# Interface edits in a minibinder against a phage head-tail adaptor

The target was a phage head-tail adaptor from Butyribacter.

Target sequence: MEALNDILFLISEGEKKEDEDGFEVEVPGEELEVFCAVKSVRQSEFYNALRNNKKVVQVFKVAFDDYSGQNNVKYDEKLYKVERTYRTDEFYIELSCSEVE

Starting binder sequence: QNHHQQEQEQREEIEALKASAARQIRFYRRRGKERFVAHIFEQFEDAVRELGGDVEAYMEELRRKAAQ

Backbone model:
């Protein structure tokens, strides 16, 4: 079994809110630190992504209960976009990601 | 590859897995994810068994370390 020995940040969408005085402020999306395993992109996934004009460059495995649909993640100070998710079993979900340019 | 190197590599690998498992168990237990905590214990137990380590001894060590 593959252990989640690495760290990934799941990045929520930012929000616009009002402060105590009624002025609009932008609240940056929360970064949630989670455990992950870094996985190789499967050959079939690579070609399927290219067919849909996507360049999946990294797959991250995280606990299913930690993932709530975030569209962006950060790994090793690099920002990634989640292009596809795949729940592998009861406990885990894989996030197939492209680099944010 | 000699026996000393193999035994040292096994021990180092199990110790790393134990440290990682303990951190994850403490984190998920605080969040009430008891089924996942049980799963992490099972993953560690299986890994120790596959590596040929002393399963009962390492499971006790993990329980202690995860309680810190």
């Amino acid at each position: 079994m593959e252990a989640l020995n690495d760290i990934l940040f799941l990045i929520s969408e930012g929000e616009k809110k009002e402060d105590e005085d009624g002025f609009e402020v932008e609240v940056p999306g929360e970064e949630l630190e989670v455990f992950c395993a870094v996985k190789s992109v499967r050959q079939s996934e690579f070609y399927n992504a290219l067919r849909n004009n996507k360049k999946v460059v990294q797959v991250f495995k995280v606990a299913f209960d930690d993932y709530s649909g975030q569209n962006n993640v950060k790994y090793d100070e690099k920002l990634y976009k989640v292009e596809r998710t795949y729940r592998t079993d009861e406990f885990y979900i894989e996030l197939s990601c492209s680099e944010v340019e | 590859q000699n026996h000393h190197q193999q035994e040292q590599e096994q021990r180092e690998e199990i110790e790393a897995l134990k440290a990682s498992a303990a951190r994850q168990i403490r984190f998920y237990r605080r969040r009430g994810k008891e089924r996942f905590v049980a799963h992490i214990f099972e993953q560690f137990e299986d890994a120790v068994r596959e590596l040929g380590g002393d399963v009962e001894a390492y499971m006790e060590e993990l329980r202690r370390k995860a309680a810190q």

All structures and binding effects described here were computed, and none was measured.

## Trial 1

The binder received p.Tyr28Lys in helix 1 and p.Phe36Ala in helix 2. Neither old residue had assignable contacts, because the starting design, which served as the first reference, could not be placed reliably on the target. Predicted binding was weaker. The variant's position was also uncertain, so the loss of aromatic surface was only a possible cause.

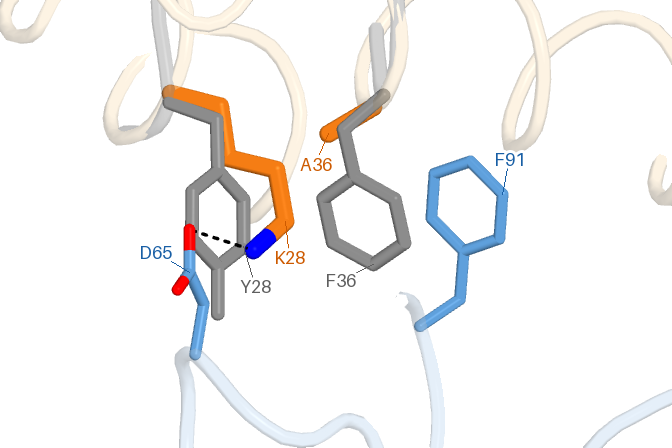
Edits p.Tyr28Lys and p.Phe36Ala with target Asp65 and Phe91, the old binder overlaid on the new pose (old side chains gray, new ones orange, target residues blue). Dashes in these pictures mark polar contacts in a single prediction; some don't hold up in repeat predictions, and the text doesn't count them.

## Trial 2

Two helix 1 residues without known partners were changed by p.Gln24Met and p.Tyr28Val. The variant was inferior by the score. It found no dependable binding mode, and the effects of the two edits could not be separated.

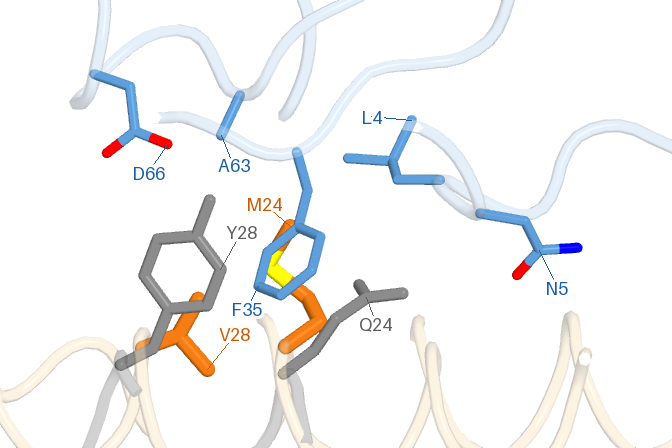
Edits p.Gln24Met and p.Tyr28Val with target Leu4, Asn5, Phe35, Ala63 and Asp66.

## Trial 3

Again in helix 1, p.Ser20Asp added a charge and p.Tyr28Gly removed a side chain. The result was a predicted loss. Placement remained unresolved, although glycine may have destabilized the helix.

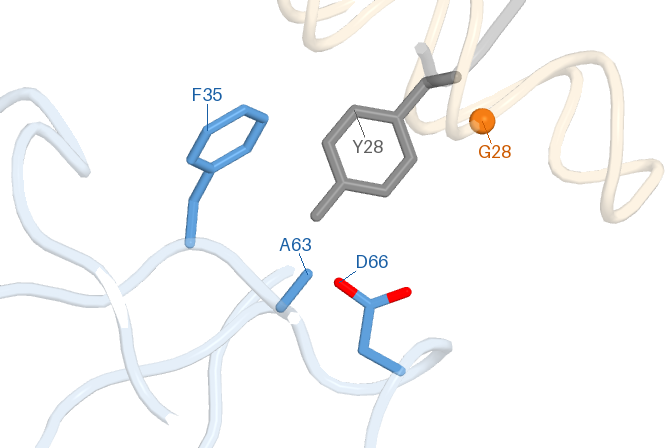
Edit p.Tyr28Gly with target Phe35, Ala63 and Asp66.

## Trial 4

The edits p.Arg23Ser in helix 1 and p.Lys33Arg in the following loop replaced basic residues whose contacts were undetermined. Predicted affinity was essentially unchanged. No clear interface emerged, and the reference was kept.

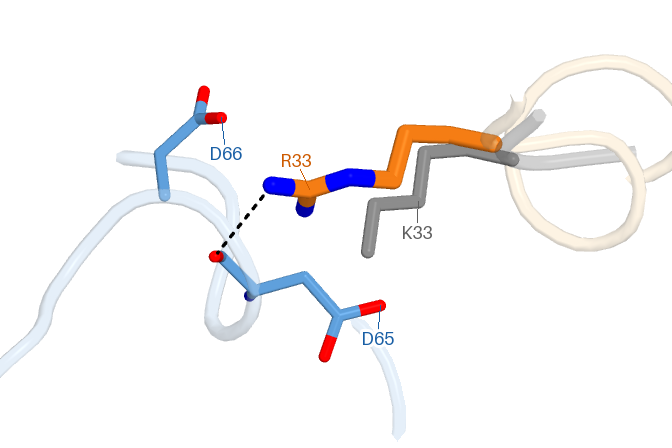
Edit p.Lys33Arg with target Asp65 and Asp66.

## Trial 5

Aromatic rings replaced two glutamines with no established contacts, through p.Gln24Tyr in helix 1 and p.Gln43Phe in helix 2. This made a poorer predicted binder. Its docking was too uncertain to show why.

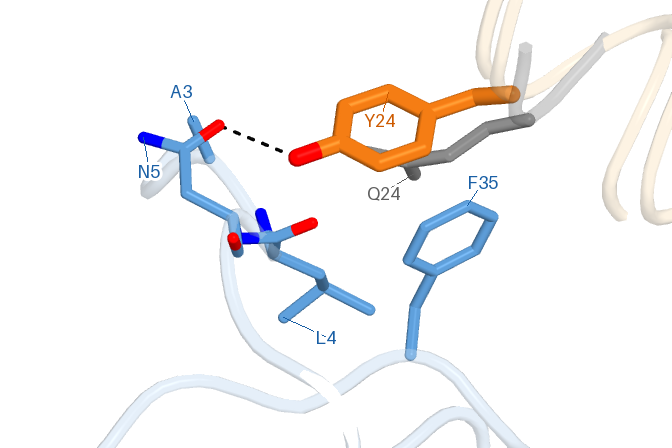
Edit p.Gln24Tyr with target Ala3, Leu4, Asn5 and Phe35.

## Trial 6

The aromatic pair from trial 1 was changed by p.Tyr28Ser and p.Phe36Met. By the score, the variant was about level with the starting design, which remained the reference. With neither design reliably placed, contacts could not explain why this pair of edits was tolerated.

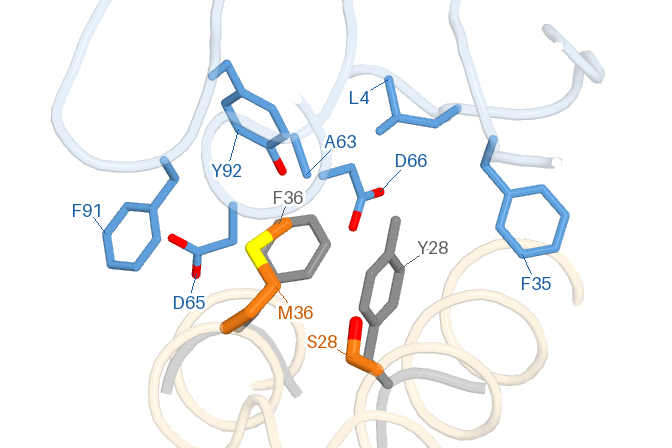
Edits p.Phe36Met and p.Tyr28Ser with target Leu4, Phe35, Ala63, Asp65, Asp66, Phe91 and Tyr92.

## Trial 7

In helix 1, p.Ser20Ile and p.Gln24Leu exchanged two polar residues, still without defined partners, for aliphatic ones. Predicted binding was stronger, and the variant became the reference.

The binder now adopted a well-defined pose. Its Ile20 lay against target Ala3 and Asn5, and its Leu24 against target Leu4 and Phe35. One helical turn apart, the two side chains probably formed a nonpolar ridge suited to this largely hydrophobic patch, though neither could be credited alone.

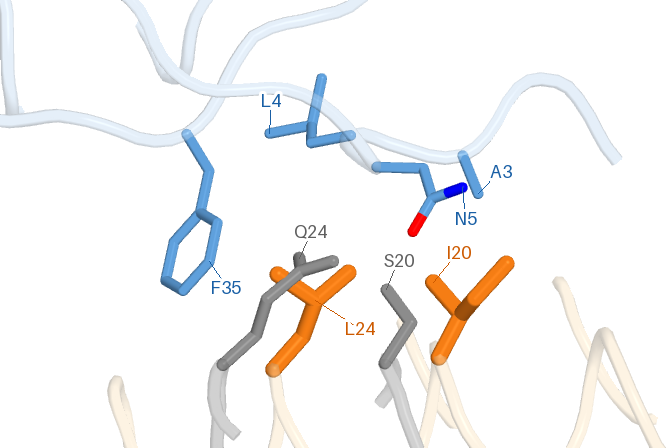
Edits p.Gln24Leu and p.Ser20Ile with target Ala3, Leu4, Asn5 and Phe35.

## Trial 8

The helix 1 edits p.Leu24Trp and p.Phe27Ile altered two residues that touched target Phe35, with the leucine also reaching target Leu4. A large predicted loss followed, and the defined pose disappeared. Tryptophan may have been too bulky for the leucine's site, but the removal of the neighboring ring could also have contributed.

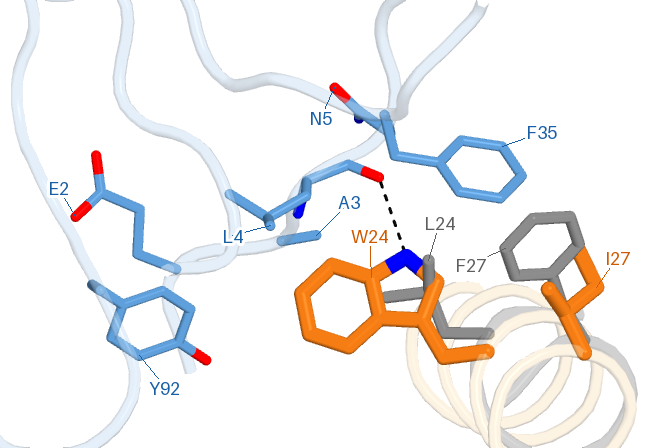
Edits p.Leu24Trp and p.Phe27Ile with target Glu2, Ala3, Leu4, Asn5, Phe35 and Tyr92.

## Trial 9

This trial combined p.Tyr28Glu with p.His39Asn. In the reference, the tyrosine hydrogen-bonded to target Asp66, while the histidine, in helix 2, rested on target Phe91 and Tyr92. Predicted affinity was far lower, and the binder could no longer be positioned reliably. Plausibly, glutamate was repelled by the target aspartate and asparagine covered the aromatic pair less well.

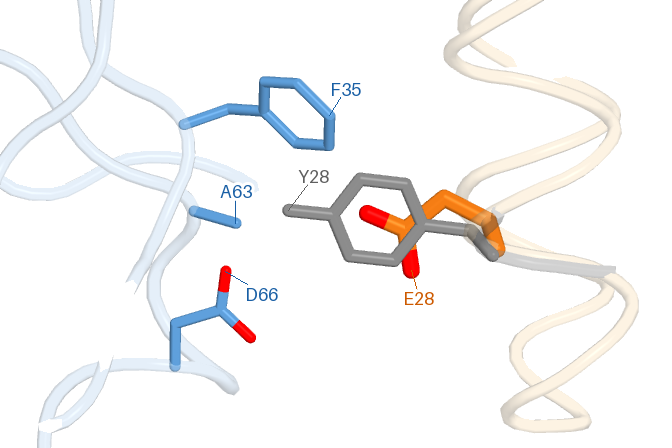
Edit p.Tyr28Glu with target Phe35, Ala63 and Asp66, the variant overlaid on the reference pose.

## Trial 10

The edit p.Leu24Val shortened the side chain on target Leu4 and Phe35, and p.Phe36Glu replaced a ring that met target Ala63, Phe91 and Tyr92. The variant was far inferior by the score and had no trustworthy pose. Burying a carboxylate among those residues would likely be costly, and valine may have added to the penalty.

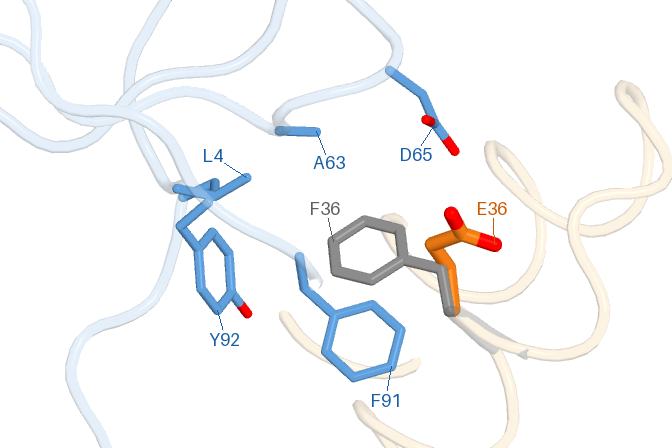
Edit p.Phe36Glu with target Leu4, Ala63, Asp65, Phe91 and Tyr92, the variant overlaid on the reference pose.

## Trial 11

Next came p.Leu17Ile in helix 1 and p.Gln43Met. The leucine had only grazed target Met1, whereas the glutamine lay against it and hydrogen-bonded to target Tyr92. Predicted binding was much weaker, with no settled binding mode. Methionine's inability to make a comparable hydrogen bond was one possible reason, and isoleucine's lower helix propensity another.

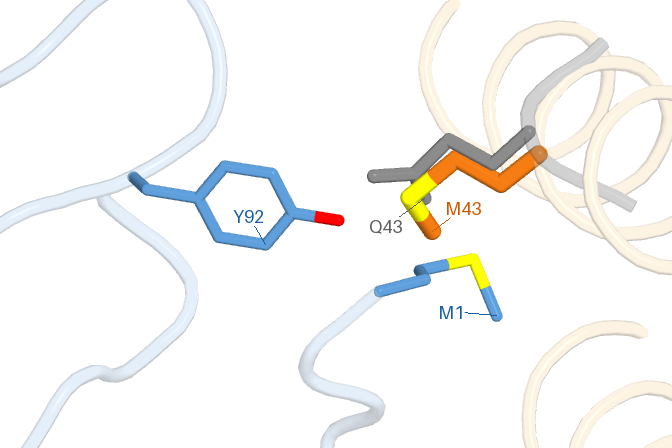
Edit p.Gln43Met with target Met1 and Tyr92.

## Trial 12

In helix 2, p.His39Met changed the residue contacting target Phe91 and Tyr92, and p.Ala47Leu enlarged one contacting target Met1. The design was a far poorer predicted binder, and its orientation became uncertain. The target's aromatic pair may have preferred a flat ring, or leucine may have crowded the target's N-terminus.

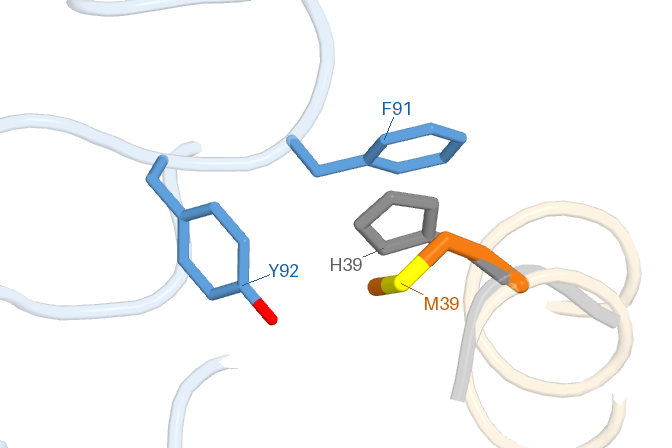
Edit p.His39Met with target Phe91 and Tyr92.

## Trial 13

The edit p.Gln43Glu put a charge on the residue that met target Met1 and Tyr92, while p.Glu61Gln neutralized a helix 3 residue with no persistent target contact. The predicted gain was large, and both edits entered the reference.

Binder Glu43 kept the contact with target Met1 and the hydrogen bond to target Tyr92, and now also packed against that tyrosine. Binder Gln61 still had no steady partner. A carboxylate could accept a stronger hydrogen bond from the tyrosine hydroxyl, but the edits were not tested separately.

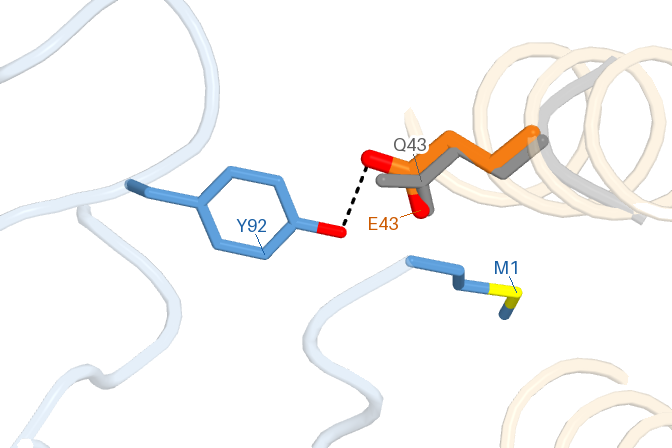
Edit p.Gln43Glu with target Met1 and Tyr92.

## Trial 14

Here p.Leu24Ala trimmed the side chain spanning target Leu4 and Phe35, and p.Tyr58Gln changed a helix 3 residue outside the interface. Predicted affinity fell far below that of the reference. Binder Ala24 still touched target Phe35 but no longer reached Leu4, and binder Gln58 made no lasting contact. A gap in the hydrophobic packing was a likely cause, although an effect of the second edit on the fold was not excluded.

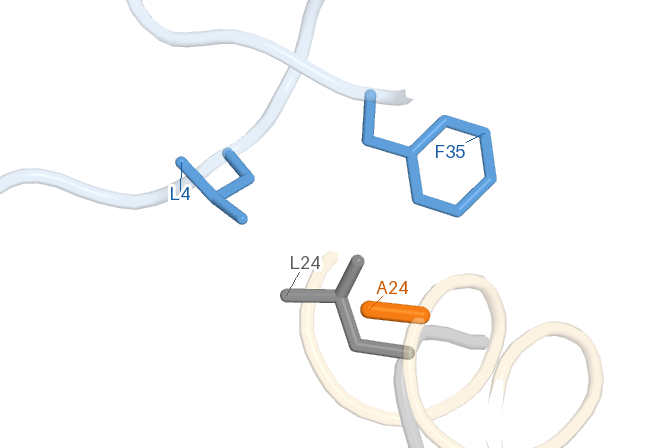
Edit p.Leu24Ala with target Leu4 and Phe35.

## Trial 15

The same leucine underwent p.Leu24Val, together with p.Lys33Gln at a loop residue that brushed target Asp65. Predicted binding was weaker. Valine retained both target partners, Leu4 and Phe35, and the loop contact stayed marginal. Elsewhere, binder Phe36 gained a contact with target Leu4, while binder Arg23 lost its contact with target Phe35. The binder may have shifted to accommodate the shorter, β-branched side chain.

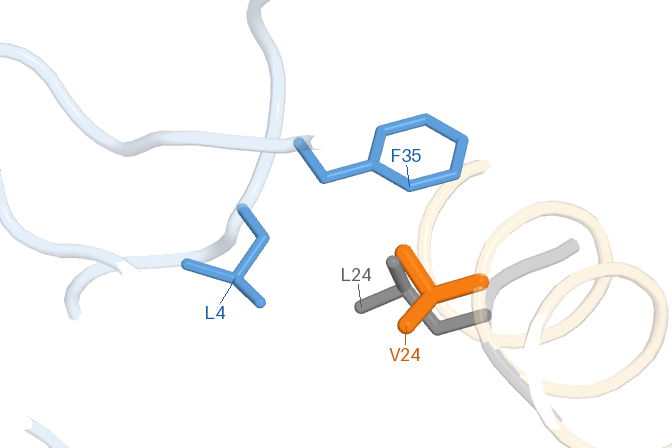
Edit p.Leu24Val with target Leu4 and Phe35.

## Trial 16

In helix 1, p.Ala21Tyr enlarged a residue lacking any stable target contact, and p.Phe27His altered a ring resting on target Phe35. The variant was superior by the score and became the reference.

Binder Tyr21 reached target Ala3, and binder His27 preserved the contact with target Phe35. Meanwhile, binder Ile20 lost touch with target Ala3, as did binder His39 with target Tyr92. The gain may have come from the tyrosine's added surface, from the smaller and more polar ring at position 27, or from both.

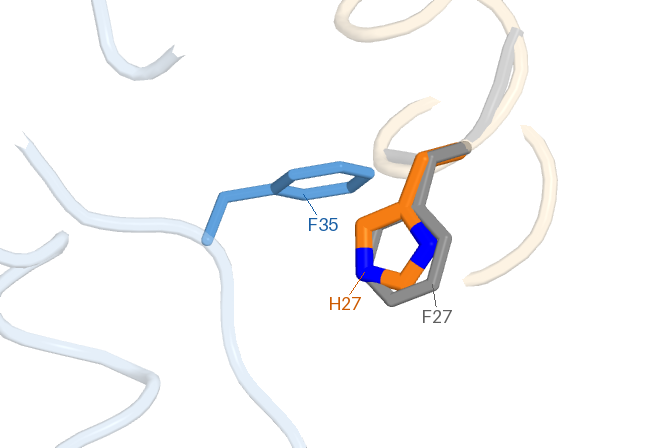
Edit p.Phe27His with target Phe35.

## Trial 17

The edit p.Leu24Ala, at the contact with target Leu4 and Phe35, was paired with p.Arg31Lys at a helix 1 position with no regular partner. The outcome was a large predicted loss, and the reference was retained.

Binder Lys31 formed a salt bridge with target Asp66, and binder Tyr28 and His39 picked up contacts with target Phe35 and Tyr92, respectively. Alanine, however, again failed to reach target Leu4. As in trial 14, the missing hydrophobic bulk was the probable cause, and the added contacts apparently did not compensate.

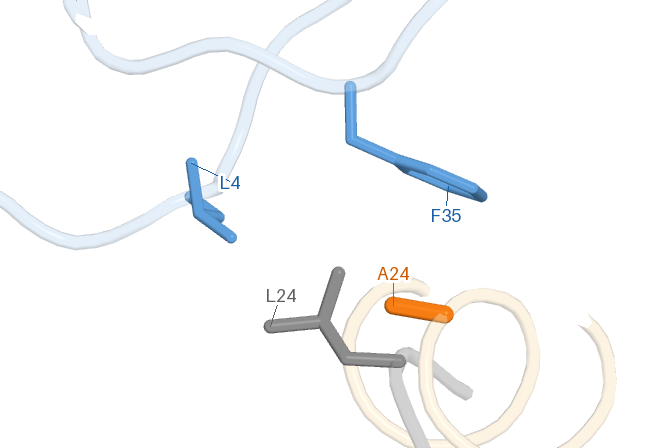
Edit p.Leu24Ala with target Leu4 and Phe35.

## Final design and target preferences

The best design came from trial 16 and carried p.Ser20Ile, p.Ala21Tyr, p.Gln24Leu, p.Phe27His, p.Gln43Glu and p.Glu61Gln. It was a far better predicted binder than the start, with a confidently modelled interface.

Final binder sequence: QNHHQQEQEQREEIEALKAIYARLIRHYRRRGKERFVAHIFEEFEDAVRELGGDVEAYMEQLRRKAAQ

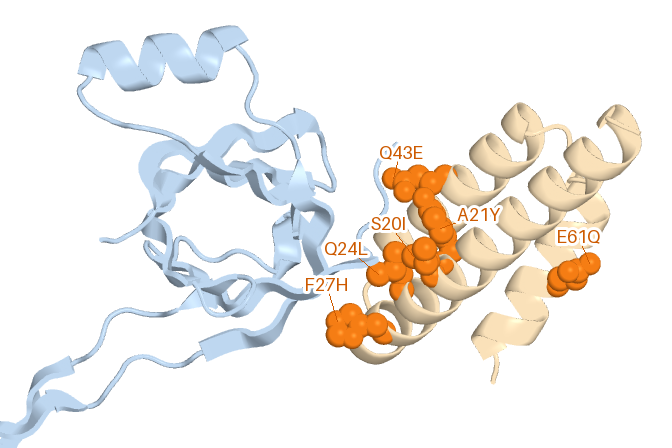
The final complex, with the target pale blue, the binder pale orange and side chains that differ from the start as orange spheres.

The predictions favored a largely nonpolar face on binder helix 1, centered on a leucine at position 24 that spanned target Leu4 and Phe35. Around it, binder Ile20 covered target Asn5, binder Tyr21 covered target Ala3, and binder Arg23 and His27 lay against target Phe35. Binder Tyr28 combined packing on target Ala63 with a hydrogen bond to target Asp66.

On helix 2, the favored design placed rings against the target's aromatic pair: binder Phe36 met target Phe91 and Tyr92 as well as Ala63, and binder His39 met target Phe91. Charged residues completed the interface, with binder Glu43 hydrogen-bonded to target Tyr92 and binder Arg35, which was never varied, in a salt bridge with target Glu90.

Once the pose was established, the predictions disfavored designs with alanine, valine or tryptophan at binder position 24, glutamate at 28 or 36, asparagine or methionine at 39, or methionine at 43. Because every trial paired two edits, these preferences were inferences, of which leucine at position 24 had the most consistent support.